Side-chain changes in a nanobody against an acyl carrier protein

The target is an acyl carrier protein from an unclassified Frankia.

Target sequence: MSDNSAPDIIEALAAEYSRIKGVRRDLRASDRIVEDLRIDSISAIEMLVRVEELLGISIVADPRIAGLSTIGDILELVAVIRSGAEPTAERTA

Starting nanobody, the binder (numbered sequentially along the chain): QVQLVESGGGSVQPGGSLRLSCVVSGYTFSVDAFGWFRQVPGKGLEWVSGIIVGDDYTYYADSVKGRFTISQDNAKNTVYLQMNSLKPEDTAMYYCAAFPPITEGYLPPLYWGKGTQVTVSS

Computed backbone of the complex, before any changes:
């Protein structure tokens, strides 16, 4: 399985969600960021930052974060970034 | 049209301090929060700190907790980042960003400044 498997990403998001909200909650791809998870914009950014740290990619600066509404949308964006790009730094290795 | 302009960067020795400023203009509607990000040459963008507009709720990356303090002065439309106990690892281009409110259940686009360079070296 690749480094960016959906279970690994969901687990990283869930860990940060629990830290922010103070409650444990399993996250599902269908969970809506606002309606189901009830988080504000900066908390959503913190969750994305956690995925950036896990995977070593740039997500928050990607203009396509505009329009994300579910955890599944995050997973799809990450997959697109990973499949279509080099690491976030052009010469990190 | 929102514009953000960072300033206060420069060169400092390890253990030193700098205060970054981000002046926000064109701000005619609500923004939920401001944040500071940084980018080391050859690496991706790293989130540093955030502040919710109009209250004391602040956020920090683990790497800067206890050393950096974000604050705001709404009368001057300015966001600050006080950086103490600076380390060579803090060397980066620092960017200020504005976070519009989430509406209709979708994440909004962020607004970015052009950056200010911070260099920590002996």
């Amino acid at each position: 399985m690749s480094d960016n498997s959906a279970p690994d990403i969901i687990e990283a998001l869930a860990a940060e969600y629990s830290r922010i909200k103070g409650v444990r909650r399993d996250l599902r791809a269908s969970d809506r960021i606002v309606e189901d998870l009830r988080i504000d914009s900066i908390s959503a950014i913190e969750m994305l930052v956690r995925v950036e740290e896990l995977l070593g990619i740039s997500i928050v600066a990607d203009p396509r974060i505009a329009g994300l509404s579910t955890i599944g949308d995050i997973l799809e964006l990450v997959a697109v970034i990973r499949s279509g790009a080099e690491p976030t730094a052009e010469r990190t290795a | 049209q929102v514009q953000l302009v960072e300033s206060g960067g420069g060169s400092v020795q390890p253990g030193g301090s700098l205060r970054l400023s981000c002046v926000v203009s064109g701000y005619t509607f609500s923004v939920d929060a401001f944040g500071w990000f940084r980018q080391v040459p050859g690496k991706g963008l790293e989130w540093v700190s955030g502040i919710i507009v109009g209250d004391d709720y602040t956020y920090y990356a683990d790497s800067v907790k206890g050393r950096f303090t974000i604050s705001q002065d709404n009368a001057k439309n300015t966001v600050y980042l006080q950086m103490n106990s600076l380390k060579p690892e803090d060397t980066a281009m620092y960017y200020c960003a504005a976070f519009p409110p989430i509406t209709e259940g979708y994440l909004p686009p962020l607004y970015w400044g052009k950056g200010t360079q911070v260099t920590v070296s002996s």

All structures and binding changes here are computed predictions, and none is confirmed by measurement.

1. Problem: Against the starting design, which is the first reference, categorise binder Gly50 to Asp as affinity-enhancing, affinity-reducing or affinity-neutral. Solution: Affinity-neutral, as predicted, so the reference stays. Gly50, in CDR2, only grazes target Ile42. Asp brings a negative charge close to target Glu46, and binder Tyr59 loses its packing on Ile42. Both look unfavourable, so the contacts do not explain why the change is tolerated.

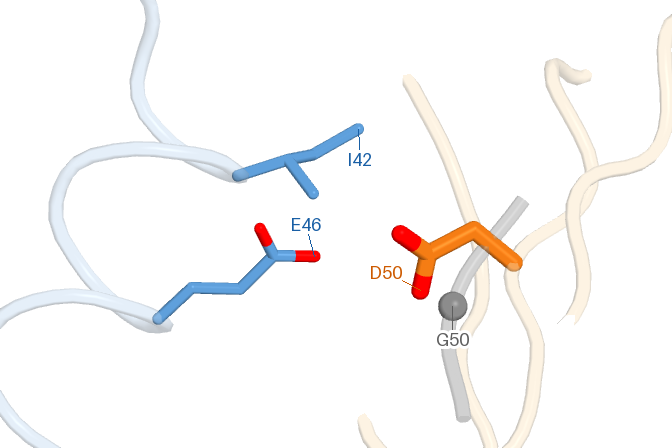
Gly50 to Asp beside target Ile42 and Glu46, with the old side chain gray, the new one orange and target residues blue. The close-ups each come from a single predicted structure, whose polar contacts are dashed; the description keeps to bonds found in a majority of the models.

2. Problem: Does binder Pro108 to Leu improve complementarity at the interface? Solution: No, predicted binding worsens, and the reference keeps Pro. This CDR3 proline lightly brushes target Ile65 and Ala66. With Leu, the complex cannot be modelled with confidence, so there are no reliable new contacts to compare and the cause remains uncertain.

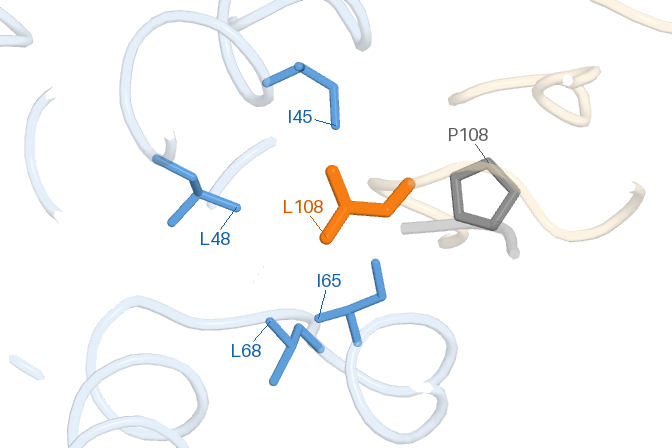
Pro108 to Leu, with target Ile45, Leu48, Ile65 and Leu68.

3. Problem: What does binder Pro109 to Lys do to binding? Solution: It is predicted to strengthen binding, and the Lys109 design becomes the reference. Pro109, in CDR3, rests against target Ala66, whereas Lys hardly reaches that residue. The contacts do not account for the gain. One possibility is that removing the proline ring lets the loop settle more comfortably.

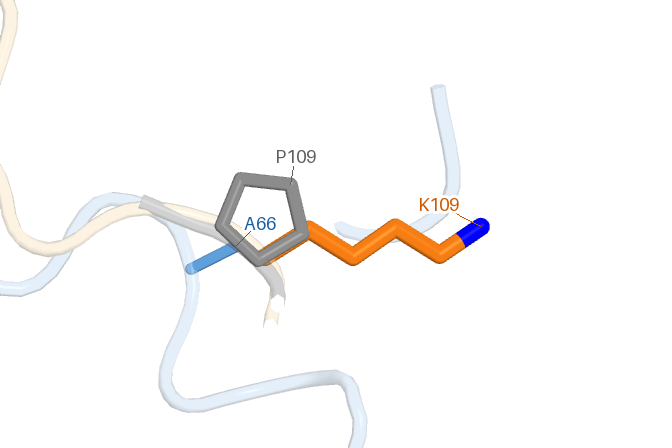
Pro109 to Lys, next to target Ala66.

4. Problem: Is binder Leu107 to Thr affinity-enhancing, affinity-reducing or affinity-neutral? Solution: Strongly affinity-reducing in the prediction, so Leu stays. Leu107, in CDR3, packs against target Ile33 and Leu68, while its backbone hydrogen-bonds to the backbone of target Gly67 and Leu68. The Thr design yields no dependable binding geometry. Thr is shorter, more polar and branched near the backbone, so it probably cannot fill this hydrophobic site.

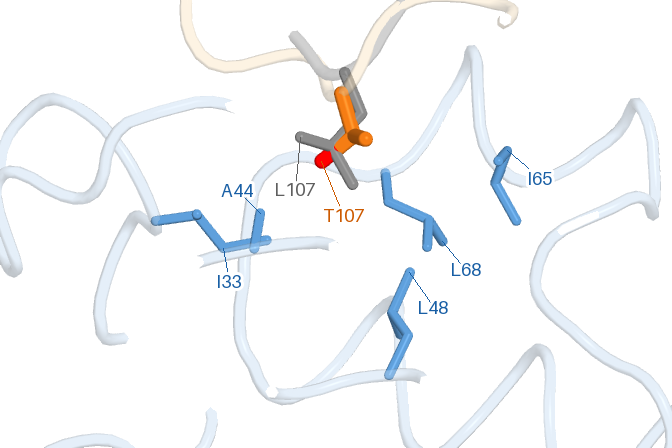
Leu107 to Thr, among target Ile33, Ala44, Leu48, Ile65 and Leu68.

5. Problem: Does binder Phe99 to Ile give a better fit to the target? Solution: Yes, computed binding improves, and Ile99 joins the reference. In CDR3, Phe99 lies against target Ser41 and Ile45, and Ile keeps only the Ser41 contact. Binder Asp32 gains a hydrogen bond to Ser41, binder Pro108 packs on it, and the backbone of binder Leu45 hydrogen-bonds to target Glu52. Binder Tyr59 and Leu110 lose contact with target Ile42 and Ile65, respectively. The smaller side chain may let its neighbours close around Ser41.

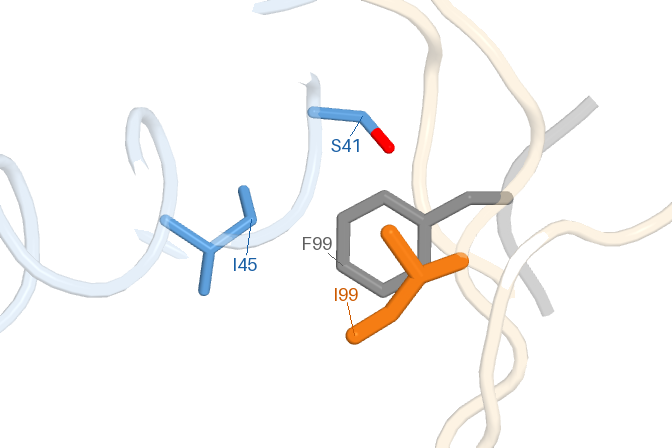
Phe99 to Ile, beside target Ser41 and Ile45.

6. Problem: How does binder Tyr57 to Arg affect binding? Solution: It weakens predicted binding, and the reference is unchanged. Tyr57, in CDR2, has no consistent contact with the target. Arg could pair with an acidic side chain, but here it only skims target Asp40. Meanwhile, target Ser41 loses its hydrogen bond from the backbone of binder Pro100 and its packing with binder Pro108. In this design, the new charge seems to earn too little to cover those losses.

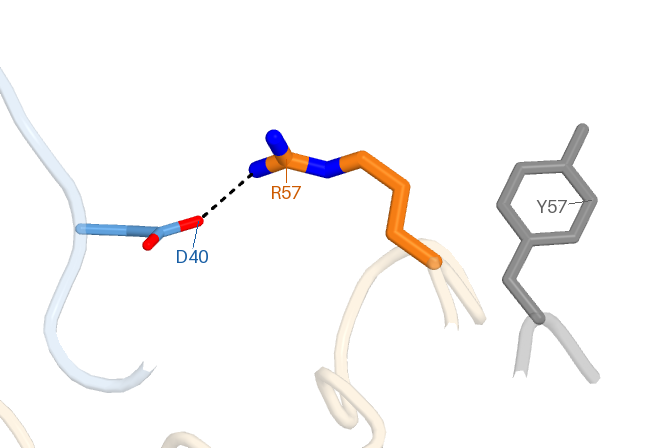
Tyr57 to Arg, near target Asp40.

7. Problem: Categorise binder Ile102 to Tyr: does it enhance affinity, reduce it or leave it alone? Solution: It is modelled as affinity-reducing, so Ile stays. Ile102, in CDR3, sits against target Val34, Asp40 and Ser41. Tyr keeps that packing and adds hydrogen bonding to the backbone of target Ile39 and Asp40. Binder Leu110 regains target Ile65, while binder Pro108 leaves Ser41. The contacts give no clear reason for the decline, a reminder that added hydrogen bonds need not mean a net gain.

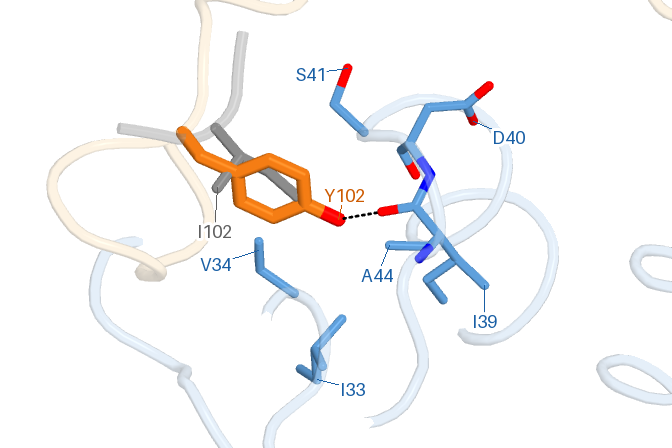
Ile102 to Tyr, with target Ile33, Val34, Ile39, Asp40, Ser41 and Ala44.

8. Problem: Do binder Ile102 to Tyr and Pro108 to Gln together improve complementarity? Solution: No, predicted binding is about unchanged, and neither is carried forward. Tyr102 again hydrogen-bonds to the target backbone, and its packing now extends to target Ile33 and Ile39. Gln108 gives up proline's contact with target Ser41 and just brushes Ile65 and Ala66. Binder Ile99 and Leu107 gain target Ile45, and binder Tyr59 regains target Ile42. However, Leu107 leaves target Ile33, and binder Leu45 and Pro100 lose their backbone hydrogen bonds to the target. Comparison with trial 7 suggests that Gln108 offsets the cost of Tyr102, perhaps by letting the loop shift.

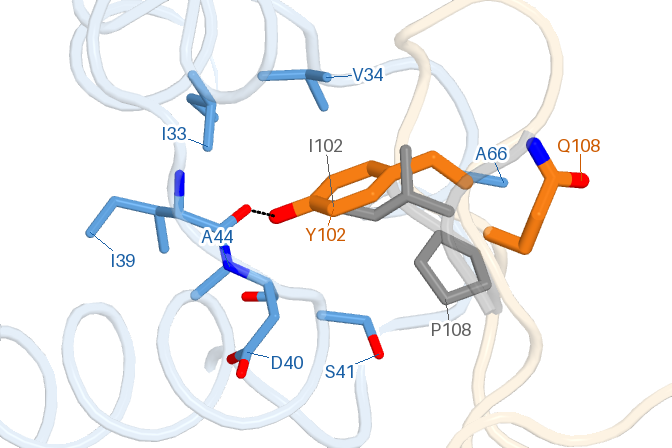
Ile102 to Tyr and Pro108 to Gln, with target Ile33, Val34, Ile39, Asp40, Ser41, Ala44 and Ala66.

9. Problem: What does binder Tyr106 to Pro do to binding? Solution: It sharply weakens predicted binding, and the reference keeps Tyr. This CDR3 tyrosine lies across Gly67 and Ser69 in a target loop, while Pro reaches only Gly67. Binder Ile102 loses target Asp40, binder Leu107 loses target Ala44, and binder Leu45 no longer hydrogen-bonds to target Glu52. New contacts form from binder Ile99, Gly105 and Leu110 to target Ile45, Glu35 and Ile65, respectively. The scattered shifts suggest that proline's restricted backbone reseats the loop and disturbs neighbouring Leu107.

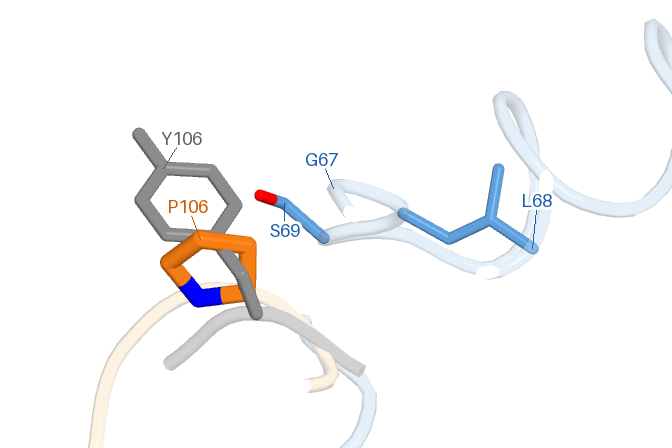
Tyr106 to Pro, against target Gly67, Leu68 and Ser69.

10. Problem: Is binder Leu107 to Met affinity-enhancing, affinity-reducing or affinity-neutral? Solution: Affinity-neutral by computation, so the reference keeps Leu. Met loses leucine's contact with target Ile33, but still packs on target Ala44 and Leu68 and preserves the backbone hydrogen bonds to Gly67 and Leu68. Unlike Thr, it is hydrophobic and close to Leu in size, which probably lets it fill the same space.

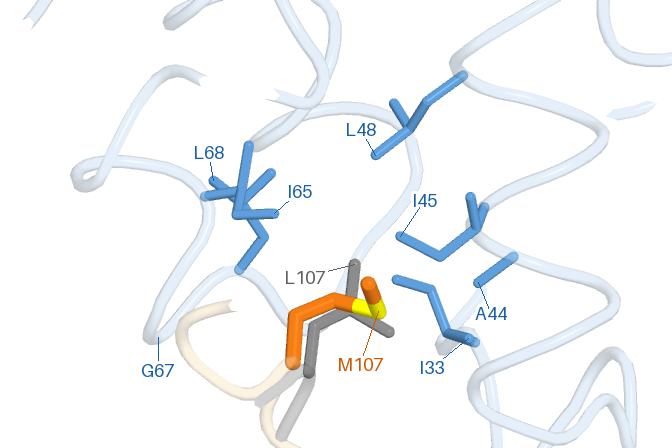
Leu107 to Met, among target Ile33, Ala44, Ile45, Leu48, Ile65, Gly67 and Leu68.

11. Problem: Does binder Tyr106 to Trp improve complementarity with the target? Solution: No, modelled binding becomes much worse, and Tyr stays. Trp covers target Gly67 and Ser69 just as Tyr does, so its own contacts do not explain the drop. As with Pro106, binder Leu107 loses target Ala44 and binder Leu45 loses its hydrogen bond to target Glu52. The broad, rigid ring may push the neighbouring leucine out of its best position.

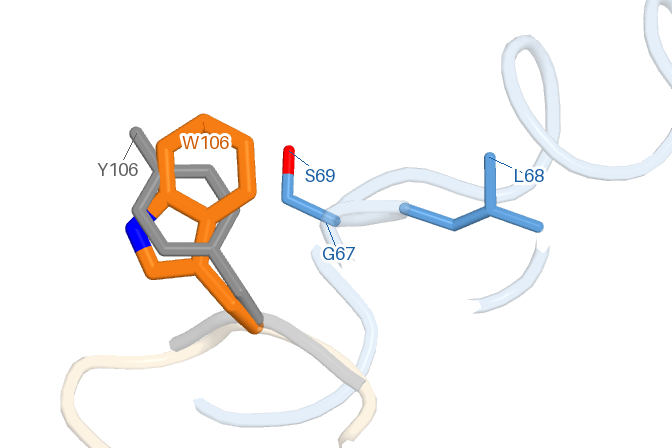
Tyr106 to Trp, against target Gly67, Leu68 and Ser69.

12. Problem: What effect does binder Leu107 to Gly have on binding? Solution: It is predicted to weaken binding greatly, and the reference stands. Gly still makes backbone hydrogen bonds, now to target Ala66 and Leu68, but the packing on target Ile33, Ala44 and Leu68 disappears. Binder Tyr106 leaves target Gly67 and Ser69, and binder Leu45 loses target Glu52. Binder Gly105 hydrogen-bonds to target Glu35, and binder Glu104 presses against that same residue, bringing negative charges together. Alongside Thr and Met, this suggests that backbone pairing needs a sizeable hydrophobic side chain to anchor it.

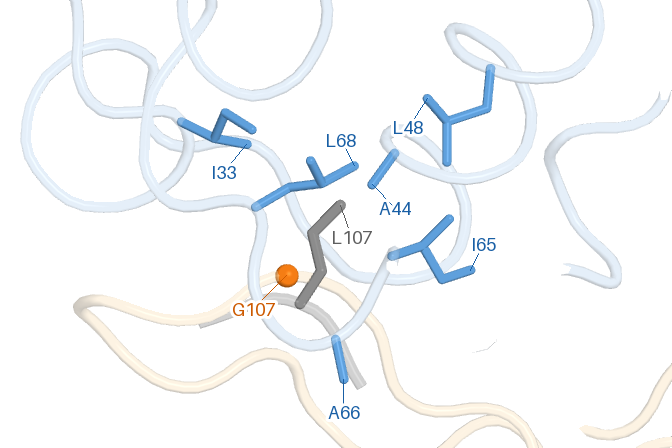
Leu107 to Gly, with target Ile33, Ala44, Leu48, Ile65, Ala66 and Leu68.

13. Problem: Categorise the pair binder Gly105 to Met and Tyr106 to Trp by its effect on affinity. Solution: Strongly affinity-reducing in the model, so neither is kept. Gly105, in CDR3, makes only glancing contact with target Val34, Glu35, Leu68 and Ser69, whereas Met packs on Glu35. Trp106 retains target Gly67 and Ser69, and binder Leu45 again loses its hydrogen bond to target Glu52. Trp alone already carries a large predicted penalty, so Met105 fails to rescue it, but its own effect is unclear.

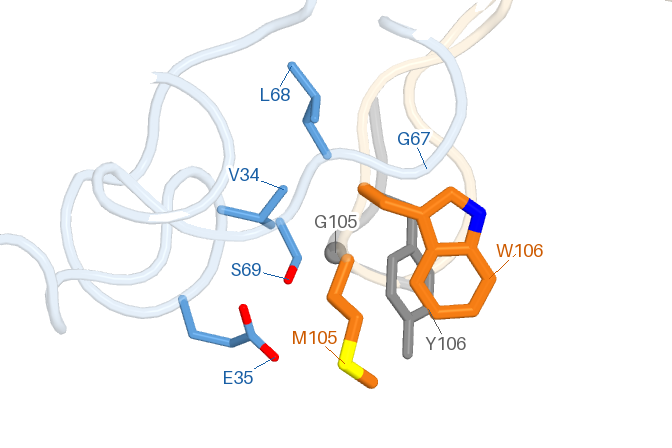
Gly105 to Met and Tyr106 to Trp, with target Val34, Glu35, Gly67, Leu68 and Ser69.

14. Problem: Does binder Ile52 to Met make the interface more complementary? Solution: Yes, binding is expected to improve, and Met52 enters the reference. Ile52, in CDR2, packs on target Ile42. The longer, more flexible Met keeps that contact and also reaches target Asp40. Binder Tyr59 now hydrogen-bonds to Asp40 and packs on Ile42. Binder Ile99 and Pro100 lose their contacts with target Ser41, and binder Leu45 loses target Glu52. The closer fit of CDR2 around Asp40 and Ile42 appears to outweigh these losses.

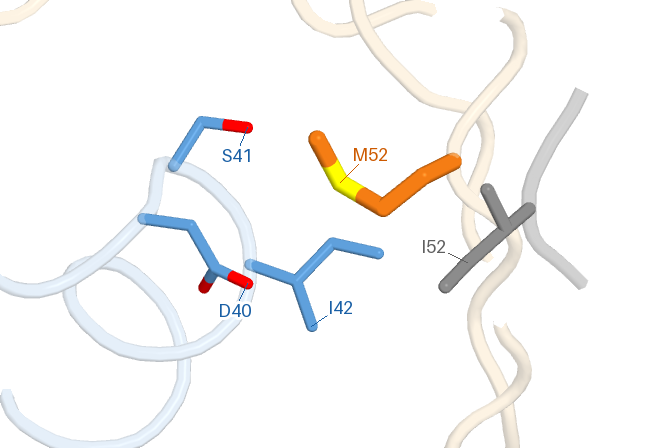
Ile52 to Met, beside target Asp40, Ser41 and Ile42.

15. Problem: What do binder Tyr57 to Arg and Tyr106 to Arg together do to binding? Solution: They strengthen predicted binding, and both pass into the reference. Where Tyr57 has no lasting contact, Arg57 forms a salt bridge with target Asp40. Arg106 keeps tyrosine's packing on target Gly67 but gives up Ser69. The salt bridge is absent in trial 6, so the Met52 background may help to position it. Arg106, being flexible, may spare the loop the disturbance seen with Pro and Trp. Neither change is tested alone on this reference, so the credit cannot be divided.

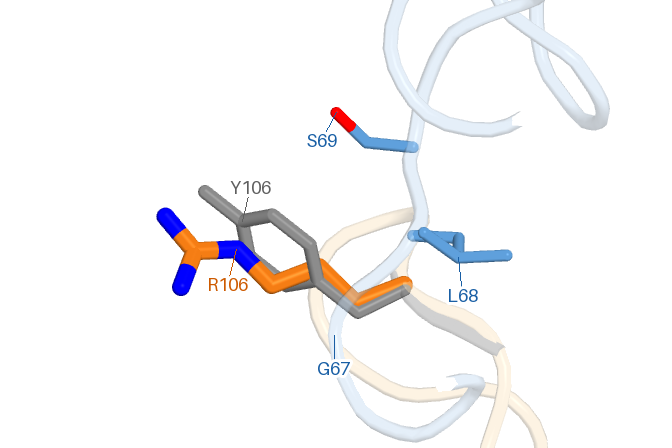
Tyr106 to Arg, against target Gly67, Leu68 and Ser69.

16. Problem: Is binder Ile102 to Lys affinity-enhancing, affinity-reducing or affinity-neutral? Solution: Affinity-reducing in the prediction, so Ile stays. In this reference, Ile102 packs on target Val34 and Ser41. Lys keeps only Val34 and makes no salt bridge with nearby target Asp40. Taken with the Tyr trials, this suggests that a compact hydrophobic side chain suits the spot better than a longer one with a polar tip.

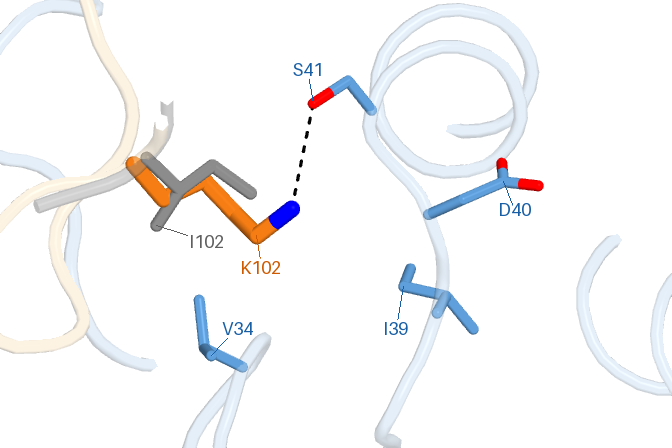
Ile102 to Lys, with target Val34, Ile39, Asp40 and Ser41.

The best design overall is the reference from trial 15, which carries Ile52 to Met, Tyr57 to Arg, Phe99 to Ile, Tyr106 to Arg and Pro109 to Lys. Its interface is modelled with confidence, and its predicted binding is far better than that of the starting design.

Final sequence: QVQLVESGGGSVQPGGSLRLSCVVSGYTFSVDAFGWFRQVPGKGLEWVSGIMVGDDRTYYADSVKGRFTISQDNAKNTVYLQMNSLKPEDTAMYYCAAIPPITEGRLPKLYWGKGTQVTVSS

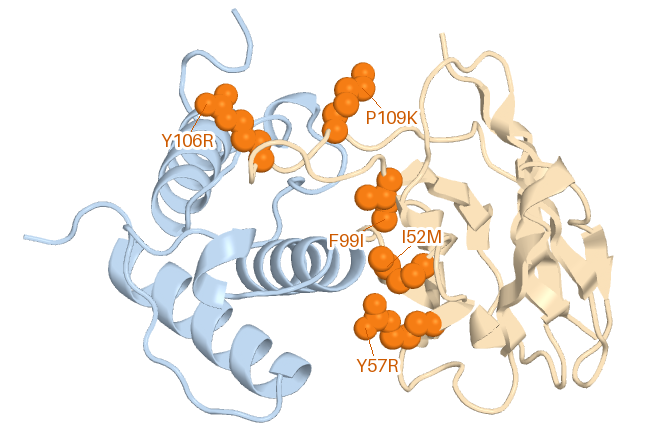
The whole final complex, with the target pale blue, the binder pale orange and the side chains that differ from the start as orange spheres.

What does this target want from a binder? The predictions favor a sizeable hydrophobic side chain, Leu or Met, at binder position 107, packed against target Ala44 and Leu68, with its backbone paired to target Gly67 and Leu68. They also favor a close fit around target Asp40, Ser41 and Ile42. In the final design, binder Met52 and Tyr59 cover Asp40 and Ile42, Arg57 supplies a countercharge to Asp40, Asp32 hydrogen-bonds to Ser41, and compact Ile102 packs on Val34 and Ser41. Ile is preferred to Phe at binder position 99, and Lys to Pro at 109, where it ends up against target Pro63.

The rest of the modelled interface is largely hydrophobic and is not varied in these trials. Binder Ala33 meets target Ile42, binder Phe37 and Leu110 meet target Ile45, binder Trp47 lies on target Glu46 and Val49, and binder Trp112 covers target Val60 and Ala61.

On the binder, the predictions argue against Thr or Gly at 107, Pro or Trp at 106, Leu at 108, and Lys or an unaccompanied Tyr at 102. They support Arg57 only in the company of Met52 and Arg106, where it reaches target Asp40 and forms the salt bridge.